A phenylalanine at the very end of the target chain offers its aromatic ring to the binding site, beside a patch of β-strands rich in valine and alanine. The target is a CARDB domain-containing protein from Kitasatospora, and the binder is a nanobody.

Target sequence: MLATLDTGGNALGDVVITGVPRARTGGLHAVVVTITNTGLDTASYAVQVDFTDTSGKTVDSAVVGAERLPAGEQAQPVAFSRAPADQTLLPVVVKAVRF

Starting nanobody: QVQLQESGGGLVQPGGSLRLSCAASGRPISKAIIGWFRQAPGKGREFVASIFAAIDETDYTDSVKGRFTISRDNAKNTMYLQMNNLKPEDTATYYCARARRIMISGDPGDYGHWGQGTQVTVSS

The predicted pose of the binder on its target:
Amino acid sequence: MLATLDTGGNALGDVVITGVPRARTGGLHAVVVTITNTGLDTASYAVQVDFTDTSGKTVDSAVVGAERLPAGEQAQPVAFSRAPADQTLLPVVVKAVRF
Amino acid sequence: QVQLQESGGGLVQPGGSLRLSCAASGRPISKAIIGWFRQAPGKGREFVASIFAAIDETDYTDSVKGRFTISRDNAKNTMYLQMNNLKPEDTATYYCARARRIMISGDPGDYGHWGQGTQVTVSS
């Protein structure tokens, strides 16, 4: 879990997730995490994605990001869960940190 | 160039404690993911613990939870592994490593810069 966001570091507005169909991943739960550096300086990003069940309970979490992403540029790391493939999981970006 | 150097290994009795250090040169560990791995003879490298120092996130393999604590001192660019209640099965060469990208992972293939290792022996 991400421990803190600093005042320059809350980056939820820079992050969008796109699900990957499980047929394409061989059964892994996966999302593409699109990070856009909308700031003026090169920065690194860390993004926490929780995989929640249909009741909203977190089943699994992943942290992915981008190191030294130039201003105006985009990175697309993939977050995975190894939770059972027959379980329905809803991915949620719970934190994003710019640092 | 990033360099990592482990220290603090040694011989200890079961139930004893050791503190390993991983001193880094080059890029700061404060913005990186650093992991501890261990390797017993004839085995592959096994994940022990990691820290994402920028946000103080830690992860541990199940067999060490409650016994091992990872920490860091950013001013010294050094990460530590406090190992308590040591057992003979903890005997291994311990390596620290820096992740290739910002991704929390226990897979040694996701780590690109490795130390040379420090031996921990827990005599039974």

Every structure and outcome here, however believable, comes from computation and not from measurement. Residues are numbered sequentially along each chain, with no antibody numbering scheme. All substitutions are in the nanobody's binding loops, CDR1 to CDR3. Each mutant is made from, and compared with, the best design so far, called the working design.

## Mutant 1

Q: In CDR2, Ile55 rests against target Leu2 and Val97. In CDR3, Ile104 touches target Val63 and shares a backbone hydrogen bond with it. What follows from changing Ile55 to Arg and Ile104 to Val?

A: The modelled interface deteriorates sharply, and the starting design stays. The mutant cannot be placed reliably on the target. A charge among nonpolar neighbors is a plausible cause, but the shorter side chain at 104 may contribute.

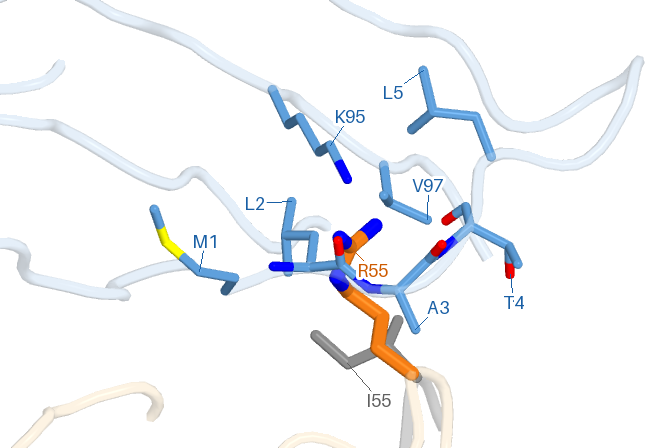
Ile55 to Arg is overlaid on the earlier pose near target Leu2 and Val97, with the old side chain gray, the new one orange and target residues blue. Dashes in these pictures mark polar contacts in a single prediction; the text follows the consensus of the predictions, so the two can differ.

## Mutant 2

Q: Met103 in CDR3 only grazes target Val63 and Val64. Does changing Met103 to Ile matter?

A: Yes, the substitution is computed to be unfavorable and is dropped. No dependable binding geometry emerges. The sparse original contacts explain little, though branching close to the backbone might disturb the loop's shape.

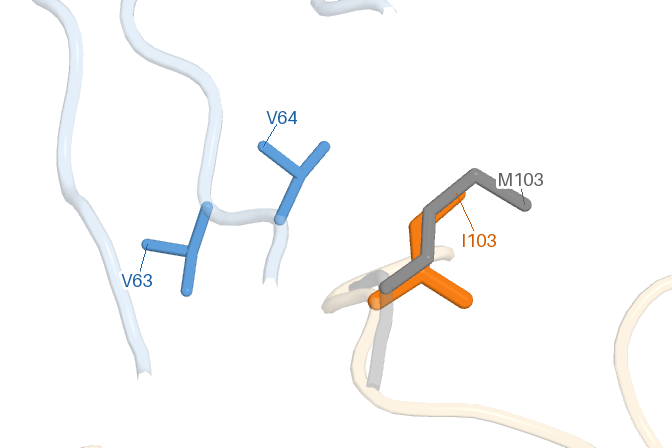
Met103 to Ile is shown beside target Val63 and Val64.

## Mutant 3

Q: Ile102 in CDR3 lies against target Ala46, Gly65 and Glu67. Its backbone bonds to that of target Gly65, as the backbone of Ile104 does to target Val63. How do Ile102 to Tyr and Ile104 to Met fare together?

A: This mutant is a far poorer predicted binder and is set aside. Its placement is uncertain. Backbone pairing needs a close approach, which a bulky tyrosine could obstruct, but the two effects cannot be separated.

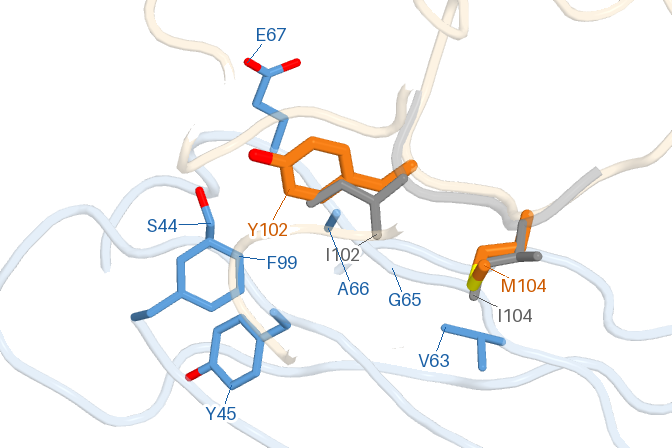
Ile102 to Tyr and Ile104 to Met appear with target Val63, Gly65 and Glu67.

## Mutant 4

Q: Glu57 in CDR2 hydrogen-bonds to the backbone of target Met1, Leu2 and Ala3, while Ile55 touches target Leu2 and Val97. What is the effect of Ile55 to Ser with Glu57 to Gln?

A: The pair is greatly inferior by the score and is discarded. The model finds no convincing arrangement for the complex. Small, polar serine probably gives up useful nonpolar contact, although glutamine's share in the result is unknown.

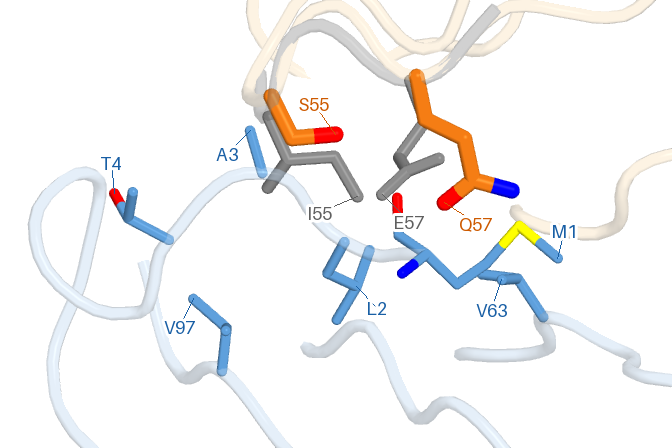
Ile55 to Ser and Glu57 to Gln are drawn near target Met1, Leu2, Ala3 and Val97.

## Mutant 5

Q: Ala54 in CDR2 sets its methyl group against target Phe99, the terminal phenylalanine. What does Ala54 to Val do?

A: The modelled interface improves greatly, and this becomes the working design. Val54 reaches target Val97 as well as Phe99, probably filling nonpolar space that alanine leaves empty. Nearby contacts also differ: binder Phe52 leaves target Phe99, and binder Ile55 now lies against target Val63 and Lys95.

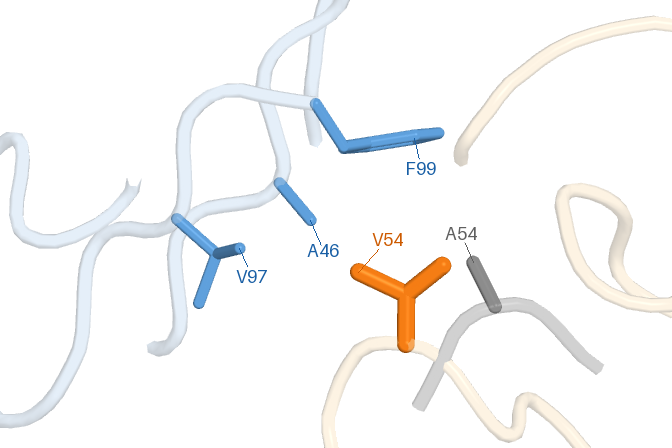
Ala54 to Val is shown with target Ala46, Val97 and Phe99.

## Mutant 6

Q: Phe52 in CDR2 covers target Ala46 and Val63. How does the design respond to changing Phe52 to Leu?

A: The substitution is computed to be strongly unfavorable, so Phe52 stays. There is no trustworthy pose to inspect. Leucine is also hydrophobic, which suggests that these small target side chains call for the breadth or flatness of a ring.

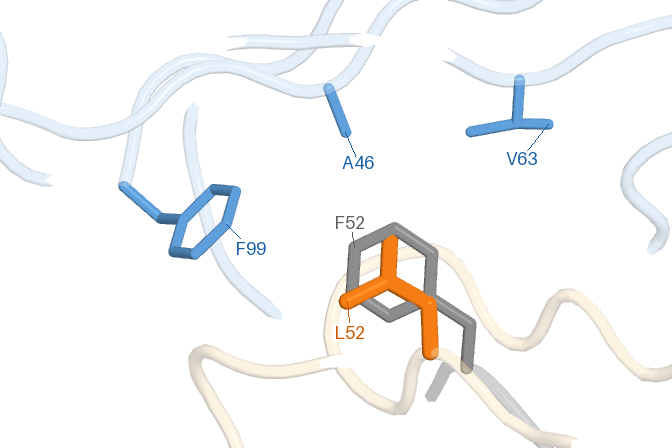
Phe52 to Leu appears beside target Ala46, Val63 and Phe99.

## Mutant 7

Q: Ile55 contacts target Val63 and Lys95, and its backbone hydrogen-bonds to that lysine. What comes of changing Ile55 to Leu?

A: The two designs are about level by the score, and Ile55 is retained. Leucine keeps those interactions and adds target Ala46 and Val97. An aliphatic side chain of equal size apparently serves as well, and extra contacts need not bring a gain.

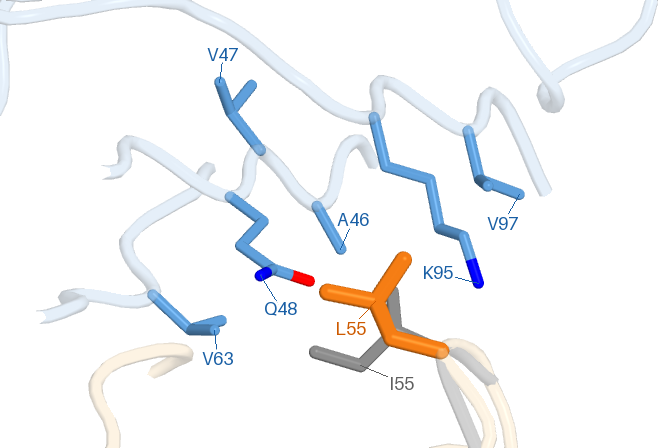
Ile55 to Leu is drawn among target Ala46, Val63, Lys95 and Val97.

## Mutant 8

Q: At the same spot beside target Val63 and Lys95, what is the result of changing Ile55 to Tyr?

A: A much poorer predicted binder results, and it is not kept. Yet tyrosine hydrogen-bonds to the backbone of target Ala46, Val47, Gln48 and Lys95, and presses against Val63 and Val97. These contacts do not explain the loss, though accommodating a large ring and burying its hydroxyl may cost more than the bonds repay.

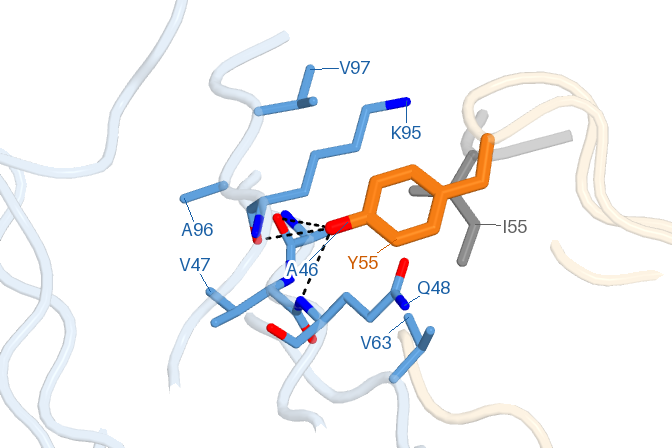
Ile55 to Tyr is shown with target Ala46, Val47, Gln48 and Lys95.

## Mutant 9

Q: Lys31 in CDR1 leans on the ring of target Phe99. Does changing Lys31 to Arg make a difference?

A: The substitution is computed to be roughly neutral, so Lys31 remains. Arginine meets the same ring, and either long, positively charged side chain seems able to lie along it.

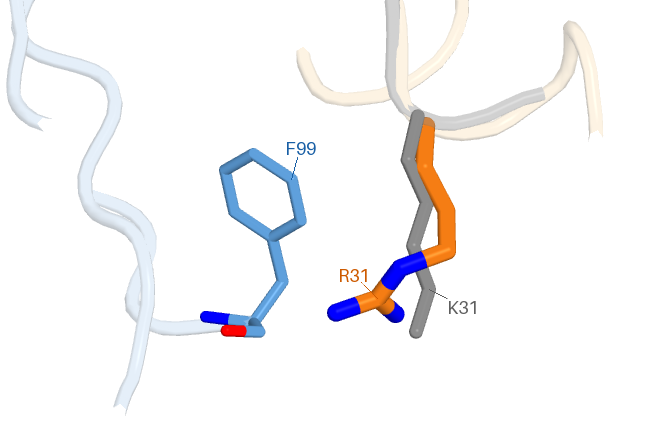
Lys31 to Arg appears next to target Phe99.

## Mutant 10

Q: Ile104 touches target Val63 and pairs with its backbone. How does Ile104 to Tyr compare?

A: It is inferior by the score and is left behind. Tyrosine preserves both the contact and the backbone bond, so the interactions offer no clear explanation. A rigid ring may simply suit this part of CDR3 less well.

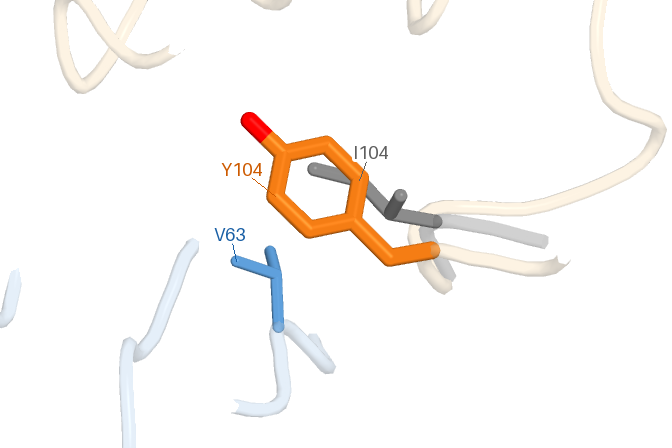
Ile104 to Tyr is drawn beside target Val63.

## Mutant 11

Q: Ile55 sits against target Val63 and the positively charged Lys95. What happens on changing Ile55 to Glu?

A: The modelled interface deteriorates severely, and isoleucine stays. With no reliable placement, there is no evidence of a salt bridge to the lysine. The likely problem is the cost of stripping water from a carboxylate in largely nonpolar surroundings.

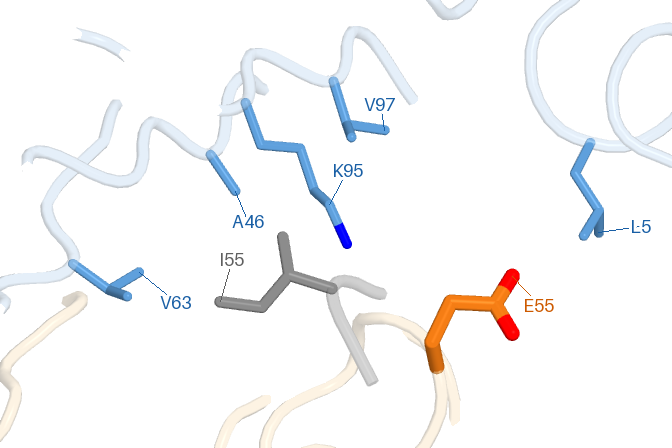
Ile55 to Glu is overlaid on the earlier pose near target Val63, Lys95 and Val97.

## Mutant 12

Q: Arg27 in CDR1 forms a salt bridge with target Glu67. What does Arg27 to His do?

A: Predicted binding is essentially unchanged, and the working design keeps Arg27. Histidine makes no persistent contact with the target. The salt bridge therefore seems to add little, as is common for charge pairs exposed to water.

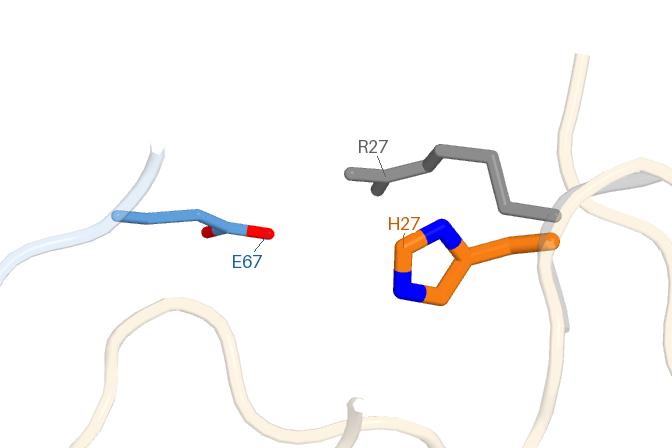
Arg27 to His is shown with target Glu67.

## Mutant 13

Q: Val54 nestles against target Val97 and Phe99. How does Val54 to Leu fare?

A: The change is computed to be highly unfavorable and is not adopted. Leucine touches the same residues, and binder Ile55 even gains contact with target Val97, so lost contacts are not the explanation. Shape may be, since leucine branches one carbon farther from the backbone than valine.

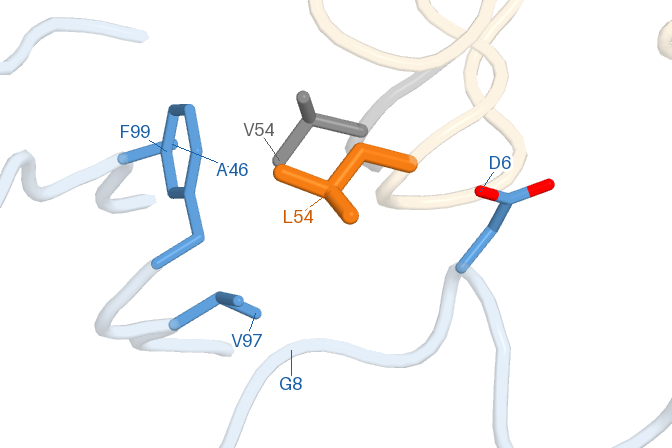
Val54 to Leu appears near target Gly8, Val97 and Phe99.

## Mutant 14

Q: In the working design, Glu57 only brushes target Gln48, and Arg100 in CDR3 scarcely reaches target Glu67. What follows from Glu57 to Leu with Arg100 to Leu?

A: The mutant is a poorer predicted binder, and neither substitution is kept. Leu57 makes only glancing contact with target Val63, as does Leu100 with target Glu67. Two charges seem to be traded for nonpolar surface that finds little to cover, though either change could dominate.

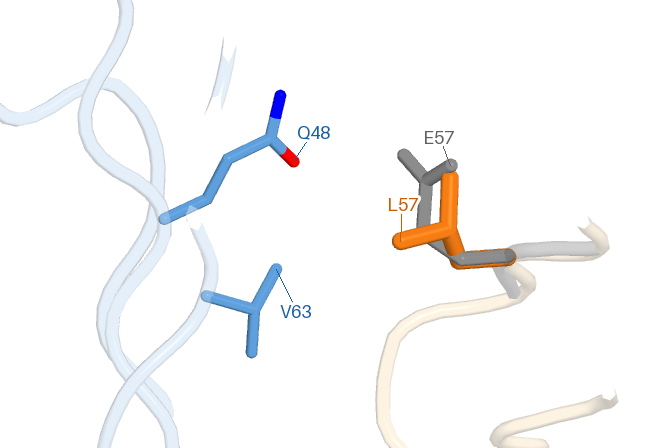
Glu57 to Leu is drawn with target Gln48 and Val63.

## Mutant 15

Q: Val54 contacts target Val97 and Phe99, while Ile104 lies along target Val63. What is the effect of Val54 to Ile with Ile104 to Arg?

A: The modelled interface improves, and both substitutions enter the working design. Each keeps its predecessor's contacts, and Arg104 adds a hydrogen bond to the backbone of target Ser61. Binder Ile55 gains target Ala46 and Val97, and binder Glu57 settles against target Val63. The benefit could come from the new bond, from isoleucine adding bulk while branching like valine, or from both.

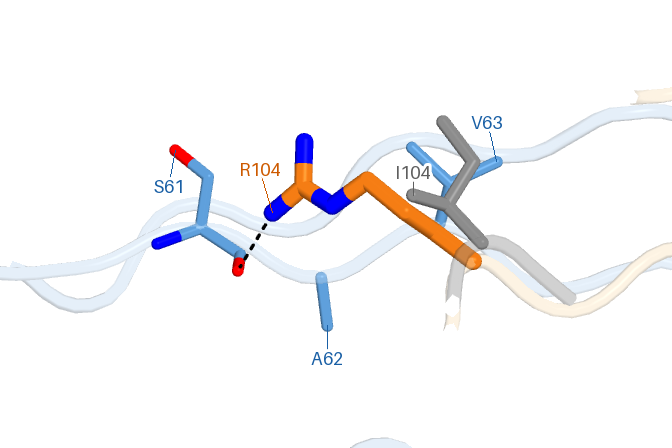
Ile104 to Arg is shown beside target Ser61, Ala62 and Val63.

## Mutant 16

Q: Glu57 now rests on target Val63. What comes of changing Glu57 to Phe?

A: The mutant is superior by the score and becomes the working design. Phe57 spans target Gln48, Ser61 and Val63, probably covering the strand surface more fully than glutamate or leucine can. Binder Ile54 exchanges target Val97 for Thr7, while binder Ile55 gives up target Val63 and gains Val47 and Gln48.

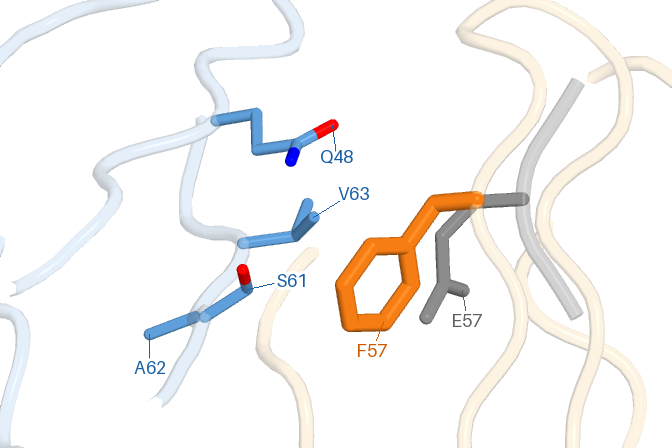
Glu57 to Phe appears with target Gln48, Ser61 and Val63.

## The resulting design

The best design overall carries Ala54 to Ile, Glu57 to Phe and Ile104 to Arg. It is a far better predicted binder than the starting nanobody, and its interface is modelled with confidence.

Final nanobody: QVQLQESGGGLVQPGGSLRLSCAASGRPISKAIIGWFRQAPGKGREFVASIFAIIDFTDYTDSVKGRFTISRDNAKNTMYLQMNNLKPEDTATYYCARARRIMRSGDPGDYGHWGQGTQVTVSS

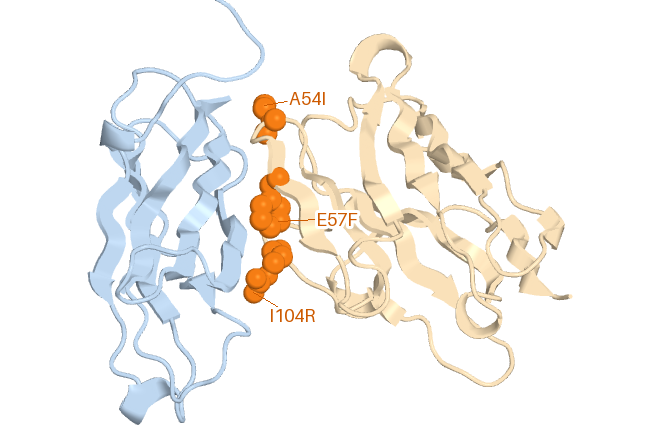
The whole final complex shows the target in pale blue and the binder in pale orange, with side chains that differ from the start as orange spheres.

## What this target wants

The predictions favor a hydrophobic CDR2 fitted to the surface around target Ala46, Val63, Val97 and Phe99. That means phenylalanine at binder positions 52 and 57, β-branched valine or isoleucine at 54, and isoleucine or leucine at 55.

In CDR3, they favor keeping Met103 and the backbone bonds from binder positions 102 and 104 to target Gly65 and Val63. Arginine suits 104, although it is never tested alone, and in the final model it forms a salt bridge with target Asp60. It also lies near the like charge of target Arg82, which pairs with binder Asp59. CDR1 appears more forgiving, accepting histidine at 27 and arginine at 31.

The predictions argue against leucine at binder positions 52 or 54, glutamate or tyrosine at 55, isoleucine at 103 and tyrosine at 104. Arginine or serine at 55 and tyrosine at 102 are also suspect, though seen only in paired substitutions. On this surface, predicted binding appears to depend more on side-chain shape than on simply adding contacts.